The target is a ChaB family protein from Cyanobacteriota.

Target sequence: MAPEQQQEQNLPQEAQQLPESAQKIFQAAMRSAQSDGLSQEGAMNVAWTTVKHDYIQGSDGKWQRKPEDEHRYKSTVVSGN

Starting nanobody, numbered sequentially along the chain: QVQLVESGGGSVQAGGSLRLSCAASGVTSSTLSLGWFRQAPGKQREFVAAIGLSNGDTYYADSVKGRFTITRDNAKNTMYLQMDSLKPEDTAVYYCNAFGRLGLLPFKTYWGQGTQVTVSS

Backbone model:
């Protein structure tokens, strides 16, 4: 078992469902938070908060980018998949 | 740029309650979340609770679920942590924190000075 599998992506299994761009944002937020001294759990929470700022998970389980003005909407445009 | 000032810490007997406040100044649309962490002597700083600023979603560590409640007063940019059913293991310095975006990928974490919570049996 390679150490990179546990830390390399800073990308838990639940986050692997994110579009590639959101995964990069998640990982960047994880690295930044851990560098600033947050625990693993804290870093994950801020990384999820960061992704959920720009993305929303639809009823089908797929993540989609929010509209720019972010409000109540039903459109499910999938740019990453 | 974000400045955080905690208040409301103190001593309380087990089973009691405390309410922490975090006054946040300099919050902008780049500020993504506000939250609470705590650090007991000899331990790493651990997550307690957080609230996302765009959608209001809340998150809690398993050790505090059902006992702690995070809320935010949008008008005052003040965040609160209501702590009920306190236990001695909740004794720690509690820190308010903010996490914000500096650009597409760069981020920054801001910390307050900390407020002591002591729970005696």
């Amino acid at each position: 078992m390679a150490p990179e599998q546990q830390q390399e992506q800073n990308l838990p299994q639940e986050a692997q469902q994110l579009p590639e761009s959101a995964q990069k944002i998640f990982q960047a937020a994880m690295r930044s938070a851990q560098s600033d001294g947050l625990s693993q759990e804290g870093a994950m929470n801020v990384a999820w908060t960061t992704v959920k700022h720009d993305y929303i998970q639809g009823s089908d389980g797929k993540w989609q980018r929010k509209p720019e003005d972010e409000h109540r909407y039903k459109s499910t445009v999938v740019s990453g998949n | 740029q974000v400045q955080l000032v905690e208040s409301g810490g103190g001593s309380v007997q087990a089973g009691g309650s405390l309410r922490l406040s975090c006054a946040a100044s300099g919050v902008t649309s780049s500020t993504l979340s506000l939250g609470w962490f705590r650090q007991a002597p000899g331990k790493q700083r651990e997550f307690v609770a957080a609230i996302g600023l765009s959608n209001g979603d809340t998150y809690y560590a398993d050790s505090v679920k059902g006992r702690f409640t995070i809320t935010r007063d949008n008008a005052k940019n003040t965040m609160y942590l209501q702590m009920d059913s306190l236990k001695p293991e909740d004794t720690a310095v509690y820190y308010c924190n903010a996490f914000g975006r500096l650009g597409l990928l760069p981020f920054k974490t801001y910390w307050g000075q900390g407020t002591q919570v002591t729970v005696s049996s």

All structures and changes in binding described here are computed predictions, and none has been confirmed by measurement.

The Ser29Leu/Phe107Thr form of the binder is predicted to grip the target less tightly than the starting design. It adds a hydrophobic side chain to CDR1 and removes an aromatic ring from CDR3. Neither design has a reliable pose, so contacts cannot explain the difference, and the starting design remains the current lead.

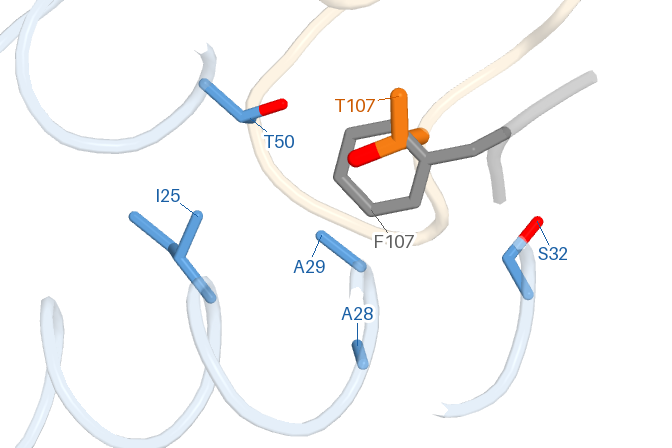
Phe107Thr beside target Ile25, Ala28, Ala29, Ser32 and Thr50, with the old side chain gray, the new one orange and target residues blue. Dashes in these pictures mark polar contacts in a single prediction; a bond that most other predictions lack is treated as absent in the text.

When Tyr59Phe/Asn97Ser is applied, predicted binding should persist about unchanged. These modest substitutions remove a hydroxyl in CDR2 and shorten a polar side chain in CDR3. The pose is still uncertain, and neither is kept.

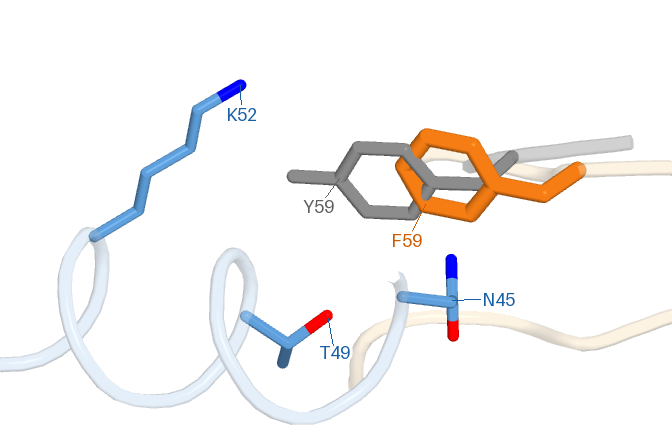
Tyr59Phe with target Asn45, Thr49 and Lys52.

With Leu32Phe/Thr109His, the modelled association with the target seems to deteriorate. Both substitutions introduce larger, ring-bearing side chains, in CDR1 and CDR3 respectively. Without a dependable pose, no contact can be blamed, and the candidate is dropped.

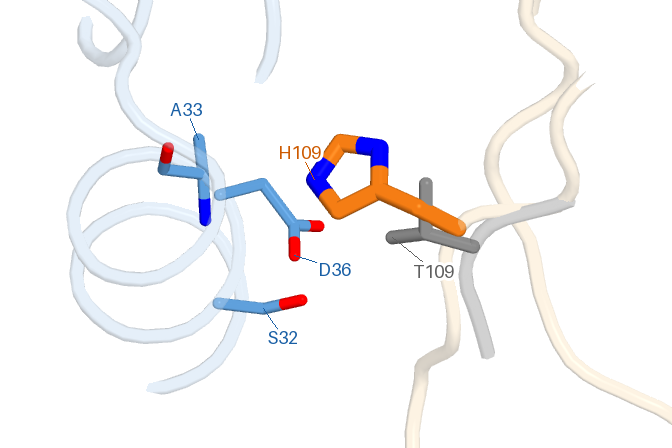
Thr109His near target Ser32, Ala33 and Asp36, with the old binder laid onto the new pose.

Ser29Lys/Phe99Trp is evaluated for its effect on binding, and the prediction is favorable. A well-defined pose now appears. In the binder's CDR3, Trp99 lies against the target's helical residues Ala29, Ser32, Ala33 and Val46 and hydrogen bonds to target Thr50, while binder Lys29 only grazes target His53 and Arg72.

Small side chains on helices leave room for a broad ring, and tryptophan also offers an NH to a nearby hydroxyl. That makes Trp99 the more plausible contributor, although this pair does not isolate it. The candidate becomes the current lead.

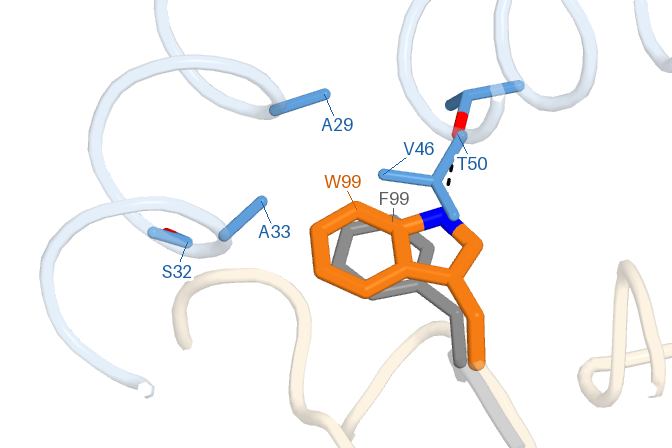
Phe99Trp among target Ala29, Ser32, Ala33, Val46 and Thr50.

If the binder undergoes Lys29Asp/Gly100Val, its complex with the target is expected to form more readily. Binder residue 29 stays peripheral, now brushing target His53 and Ser75 instead of His53 and Arg72. CDR3 residue 100 makes no lasting contact as either glycine or valine. Reversing the charge near a basic stretch of the target could help, as could stiffening the loop, but the contacts establish neither. Both substitutions are carried forward.

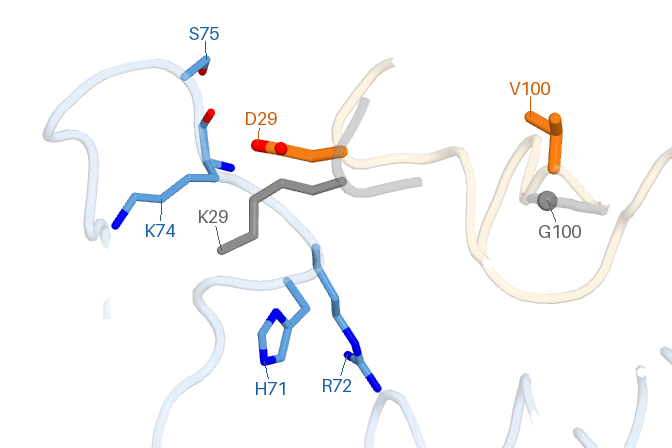
Lys29Asp/Gly100Val with target His71, Arg72, Lys74 and Ser75.

The predicted interface for Trp99Tyr is likely far worse than that of the current lead. The pose becomes unreliable, leaving no clear replacement for the tryptophan's packing or its hydrogen bond to target Thr50. Because this substitution comes alone, it shows how much the model depends on binder position 99. Tyrosine is also aromatic and can donate a hydrogen bond, but its ring is smaller and its donor points elsewhere, which probably spoils the fit. Trp99 stays.

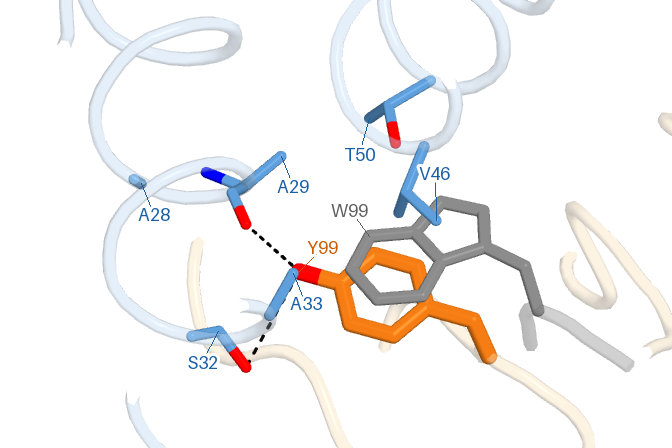
Trp99Tyr with target Ala28, Ala29, Ser32, Ala33, Val46 and Thr50.

The Trp99Tyr/Thr109Arg form is predicted to hold the target far less tightly. In the current lead, binder Thr109 hydrogen bonds to target Asp36 through both backbone and side chain, and rests against Asp36 and Leu38. Arginine could in principle pair with that aspartate, but the pose is again unresolved. Since Trp99Tyr alone does comparable damage, the lesson is only that Arg109 does not rescue it. Neither is kept.

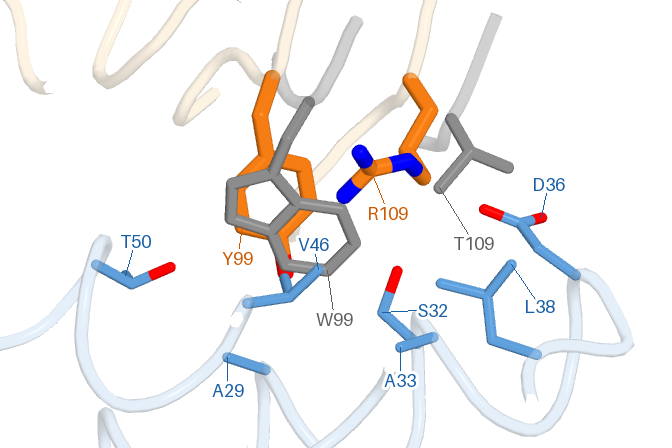
Trp99Tyr/Thr109Arg with target Ala29, Ser32, Ala33, Asp36, Leu38, Val46 and Thr50.

When Gly52Ser is applied, binding should strengthen greatly, according to the model. This CDR2 residue only skims target Thr49, both before and after. The new contact appears elsewhere, as binder Arg101 in CDR3 settles against target Thr50. Serine permits fewer backbone conformations than glycine, so it may steady CDR2 and indirectly position the neighboring loops. A residue can evidently matter while making little contact itself, and Ser52 joins the current lead.

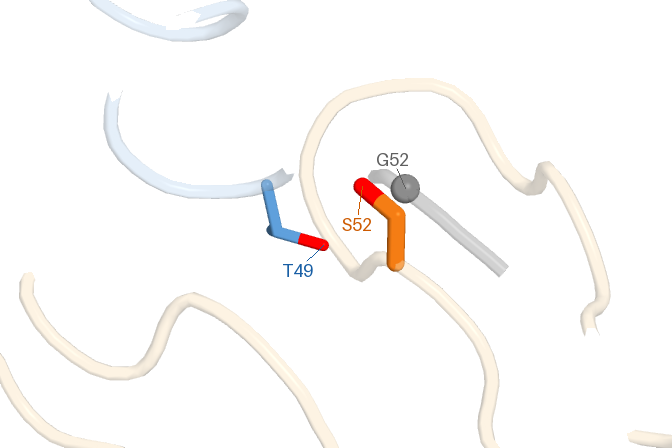
Gly52Ser beside target Thr49.

With Ser52Gly/Trp99Phe, the predicted association seems to deteriorate sharply. Binder Phe99 still meets target Ala29, Ala33 and Val46, but it has no donor for the hydrogen bond to Thr50. Restoring binder Gly52 leaves the light contact with target Thr49 intact, while binder Arg101 loses its packing against Thr50. Undoing the serine could explain much of the drop, so the cost of the missing hydrogen bond cannot be separated out. The current lead stands.

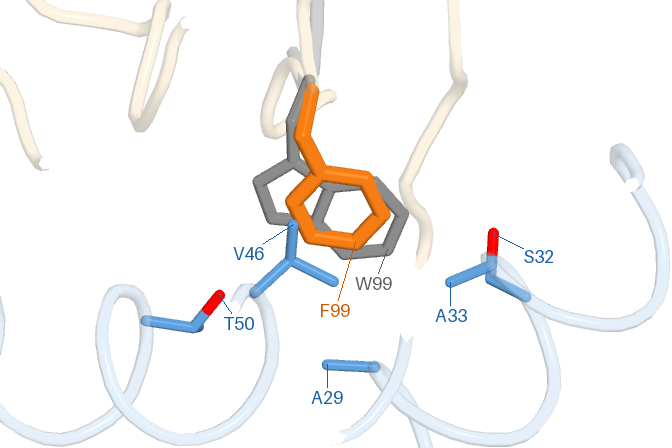
Trp99Phe with target Ala29, Ser32, Ala33, Val46 and Thr50.

Ser52Asp/Phe107Trp is assessed for binding, and the computed verdict is strongly unfavorable. Binder Phe107 covers target Ala28, Ala29, Ser32 and Thr50. The larger tryptophan reaches target Ile25 and exchanges the Ser32 packing for a hydrogen bond from its own backbone. Meanwhile, binder Leu105 loses target Ile25 and Ala28, and binder Arg101 loses its packing against Thr50.

The bigger ring may be crowding out its neighbor. Binder Asp52 still only skims target Thr49, but may also fail to supply whatever support serine gives. Both are discarded.

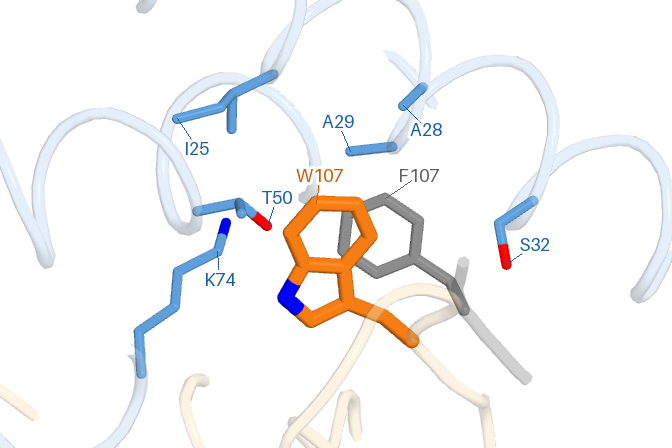
Phe107Trp with target Ile25, Ala28, Ala29, Ser32, Thr50 and Lys74.

If the binder undergoes Arg101Gln/Phe107Ser, the modelled complex forms far less readily. No trustworthy pose remains. Binder Arg101 normally leans on target Thr50 and makes a salt bridge with Asp54, which neutral glutamine cannot reproduce. Serine at binder position 107 likewise lacks the ring that covers the target's Ala28 and Ala29. Either loss could be serious, and the candidate is set aside.

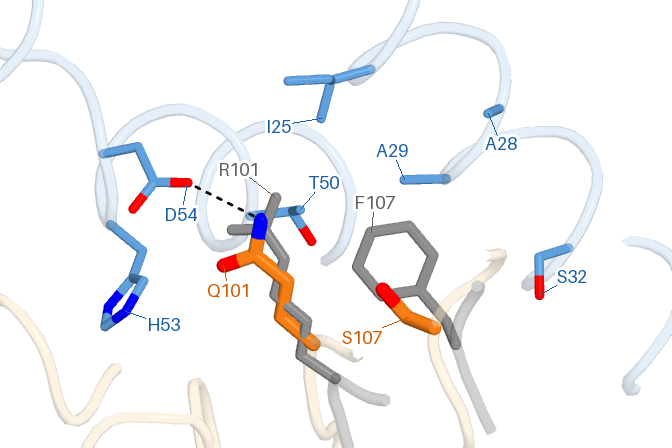
Arg101Gln/Phe107Ser with target Ile25, Ala28, Ala29, Ser32, Thr50, His53 and Asp54.

For Ser33Val, the computed interface is likely much poorer than the current lead's. In CDR1, serine lightly touches target Asn45, Val46 and Thr49, whereas valine presses against Thr49 alone. That firmer local contact comes with two losses: binder Arg101 no longer packs against target Thr50, nor binder Thr109 against target Leu38. The branched side chain may prop the binder away from the helix, so that one added contact costs others. Binder Ser33 is retained.

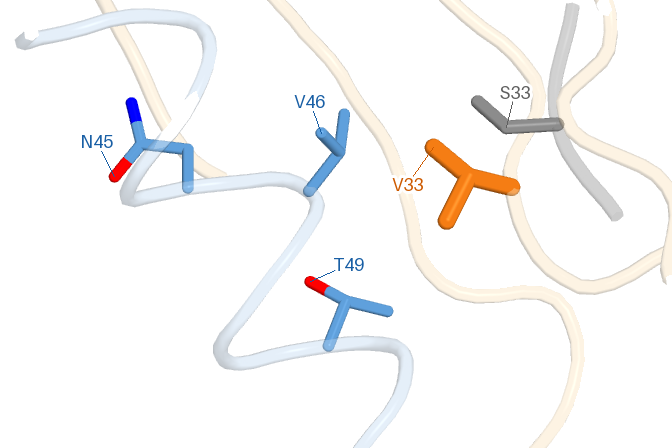
Ser33Val with target Asn45, Val46 and Thr49.

The Leu32Ile/Ser54Tyr form is expected to grip the target much less tightly. Binder Ile32 keeps leucine's contacts with target Thr50 and His53. In CDR2, where Ser54 only brushes target His53, tyrosine lies against His53 and Lys66 and hydrogen bonds to Glu70. Yet binder Arg101 and Thr109 again lose their packing against target Thr50 and Leu38, respectively. The new contacts at the edge, or the altered branching at binder position 32, may shift the binder off its best seat. Neither substitution is adopted.

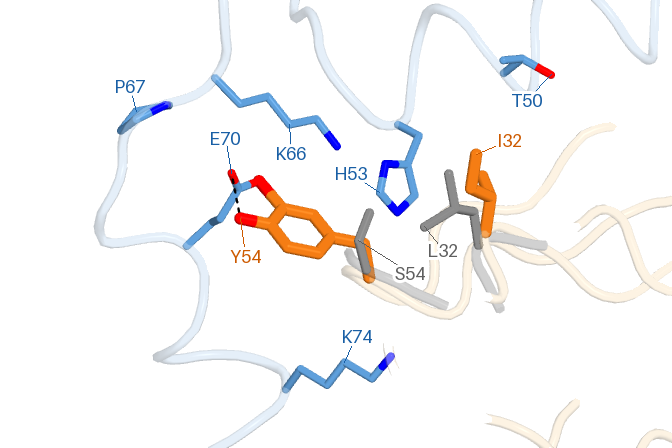
Leu32Ile/Ser54Tyr with target Thr50, His53, Lys66, Pro67, Glu70 and Lys74, the old binder laid onto the new pose.

When Arg101Ser/Leu105Met is applied, the predicted hold on the target should weaken. Binder Ser101, short and uncharged, gives up both the salt bridge to target Asp54 and the packing against Thr50. At CDR3 position 105, methionine contacts target Lys24 and Ile25 where leucine contacts Ile25 and Ala28, and binder Phe107 slips off target Ser32. The lost charge pair is a plausible cause, though it is not tested alone. The current lead is unchanged.

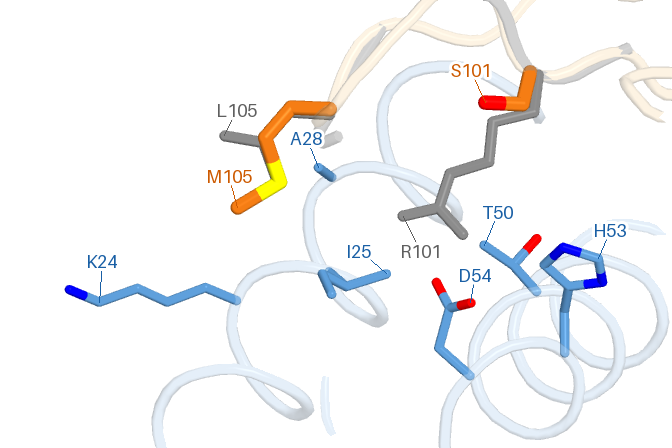
Arg101Ser/Leu105Met with target Lys24, Ile25, Ala28, Thr50, His53 and Asp54.

With Tyr59Lys/Pro106Arg, the modelled association seems to improve. Lysine at CDR2 position 59 rests against target Asn45, just as tyrosine does, and CDR3 residue 106 has no persistent target contact in either form. Added positive charge may suit a target face bearing Asp36, Glu41 and Asp54, and removing proline may let the loop relax. Neither new residue forms a salt bridge, however, so the contacts leave the gain unexplained. Both enter the current lead.

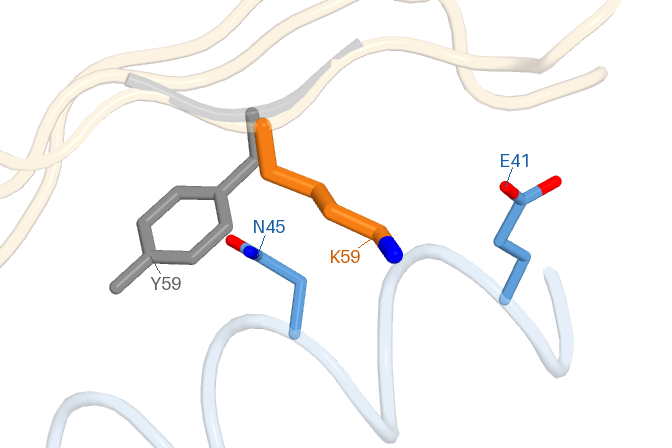
Tyr59Lys near target Glu41 and Asn45, with the old binder laid onto the new pose.

Leu105Thr is evaluated for its effect on binding, and the predicted effect is roughly neutral. Threonine preserves leucine's contacts with target Ile25 and Ala28. Its methyl group may provide enough nonpolar surface for this end of the site, suggesting that a large hydrophobic residue is optional here. With no clear gain, binder Leu105 stays.

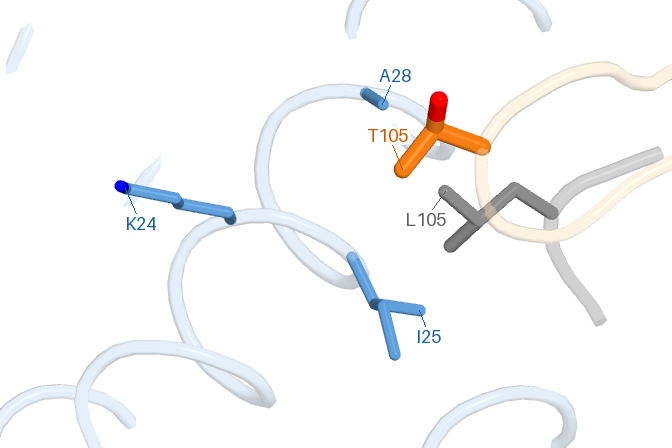
Leu105Thr with target Lys24, Ile25 and Ala28.

If the binder undergoes Thr109Ser, the complex is predicted to form about as readily. Serine keeps the hydrogen bond from the binder's backbone to target Asp36, but loses the side-chain bond and the packing against Asp36 and Leu38. Elsewhere, binder Trp99 gains target Ser32 and binder Leu105 gains target Lys24. These gains may offset the losses, or the backbone bond may be the part that matters most. Thr109 is retained.

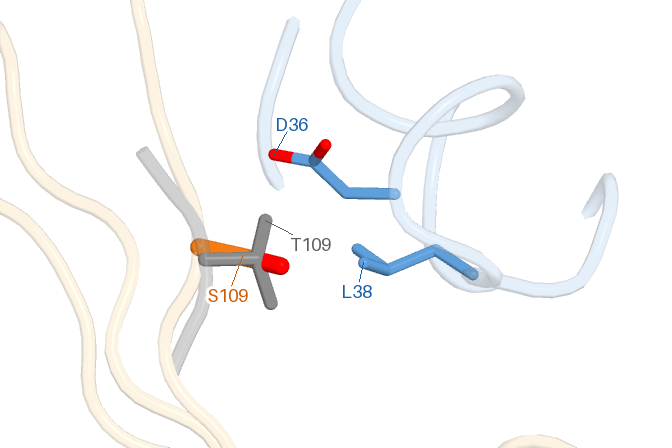
Thr109Ser with target Asp36 and Leu38.

The modelled interface for Leu32Asn/Trp99Asn is likely far worse than that of the current lead. Binder Asn32 hydrogen bonds to target Thr50 but abandons leucine's packing against Thr50 and His53. Binder Asn99 touches only target Val46, losing Ala29, Ala33 and the bond to Thr50. The target's threonine thus still has a polar partner, which suggests that a hydrogen bond cannot make up for so much lost nonpolar coverage. The pair is rejected.

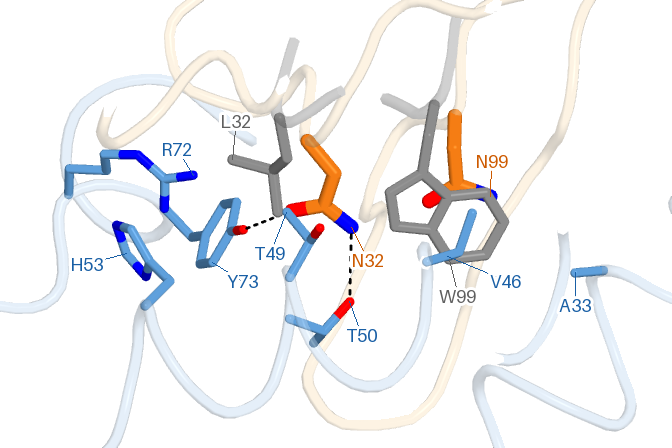
Leu32Asn/Trp99Asn with target Ala33, Val46, Thr49, Thr50, His53, Arg72 and Tyr73.

The Leu102Met/Phe107Leu form is predicted to grip the target less tightly. CDR3 residue 102 makes no stable contact either way. Binder Leu107 keeps target Ala29 and Thr50 and the backbone hydrogen bond to Ser32, but no longer covers Ala28 and Ser32 as phenylalanine does. Binder Leu105 gains target Lys24, while binder Arg101 loses its Thr50 packing and framework Trp111 loses its bond to the backbone of target Asp36. Leucine may underfill the space, although the pair leaves this unproven. Neither is kept.

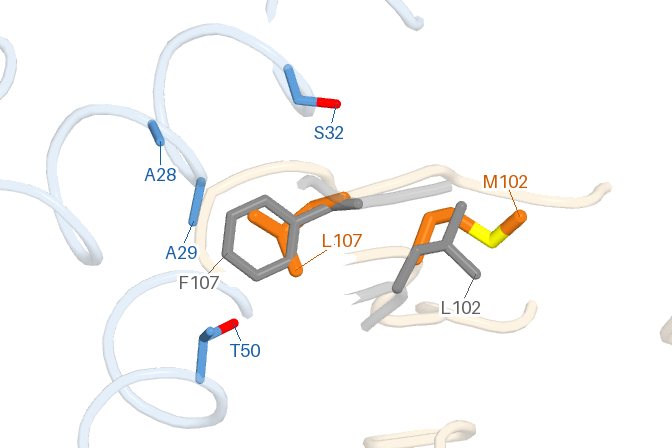
Leu102Met/Phe107Leu with target Ala28, Ala29, Ser32 and Thr50, the old binder laid onto the new pose.

The best design overall carries Ser29Asp/Gly52Ser/Tyr59Lys/Phe99Trp/Gly100Val/Pro106Arg. It has a confidently modelled interface and is predicted to bind far better than the starting nanobody.

Final sequence: QVQLVESGGGSVQAGGSLRLSCAASGVTDSTLSLGWFRQAPGKQREFVAAISLSNGDTKYADSVKGRFTITRDNAKNTMYLQMDSLKPEDTAVYYCNAWVRLGLLRFKTYWGQGTQVTVSS

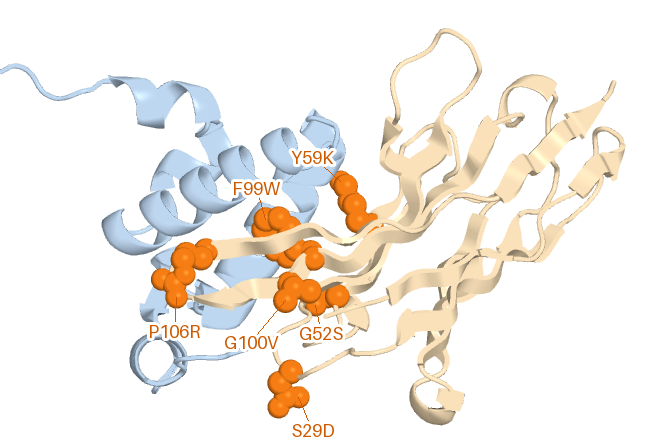
The final complex, with the target pale blue, the binder pale orange and side chains that differ from the start as orange spheres.

For this target, the predictions favor a binder that lays CDR3 across its helices. The best-supported choice is tryptophan at binder position 99, covering target Ala29, Ala33 and Val46 and hydrogen bonding to Thr50. Beside it, the favored residues are Phe107, a flat ring over target Ala28, Ala29, Ser32 and Thr50, and Arg101, long and positive enough to lie against target Thr50 and Tyr73 and pair with Asp54. Binder Leu32 adds nonpolar cover for target Thr50 and His53. The evidence for these three comes only from paired substitutions.

Around this core, binder framework residues Phe37, Phe47 and Trp111 together cover target Gly37, Leu38, Glu41, Gly42 and Asn45, though none is varied here. Binder Lys59 also meets target Asn45, and binder Thr109 and Trp111 hydrogen bond to target Asp36. The models tolerate threonine at binder position 105 or serine at 109, and favor small serines at 33 and 52, facing target Thr49.

The predictions argue against smaller residues at binder position 99, losing the charge at 101, resizing the ring at 107, and putting valine at 33 or glycine at 52. Above all, they disfavor new local contacts that come at the expense of the existing CDR3 packing.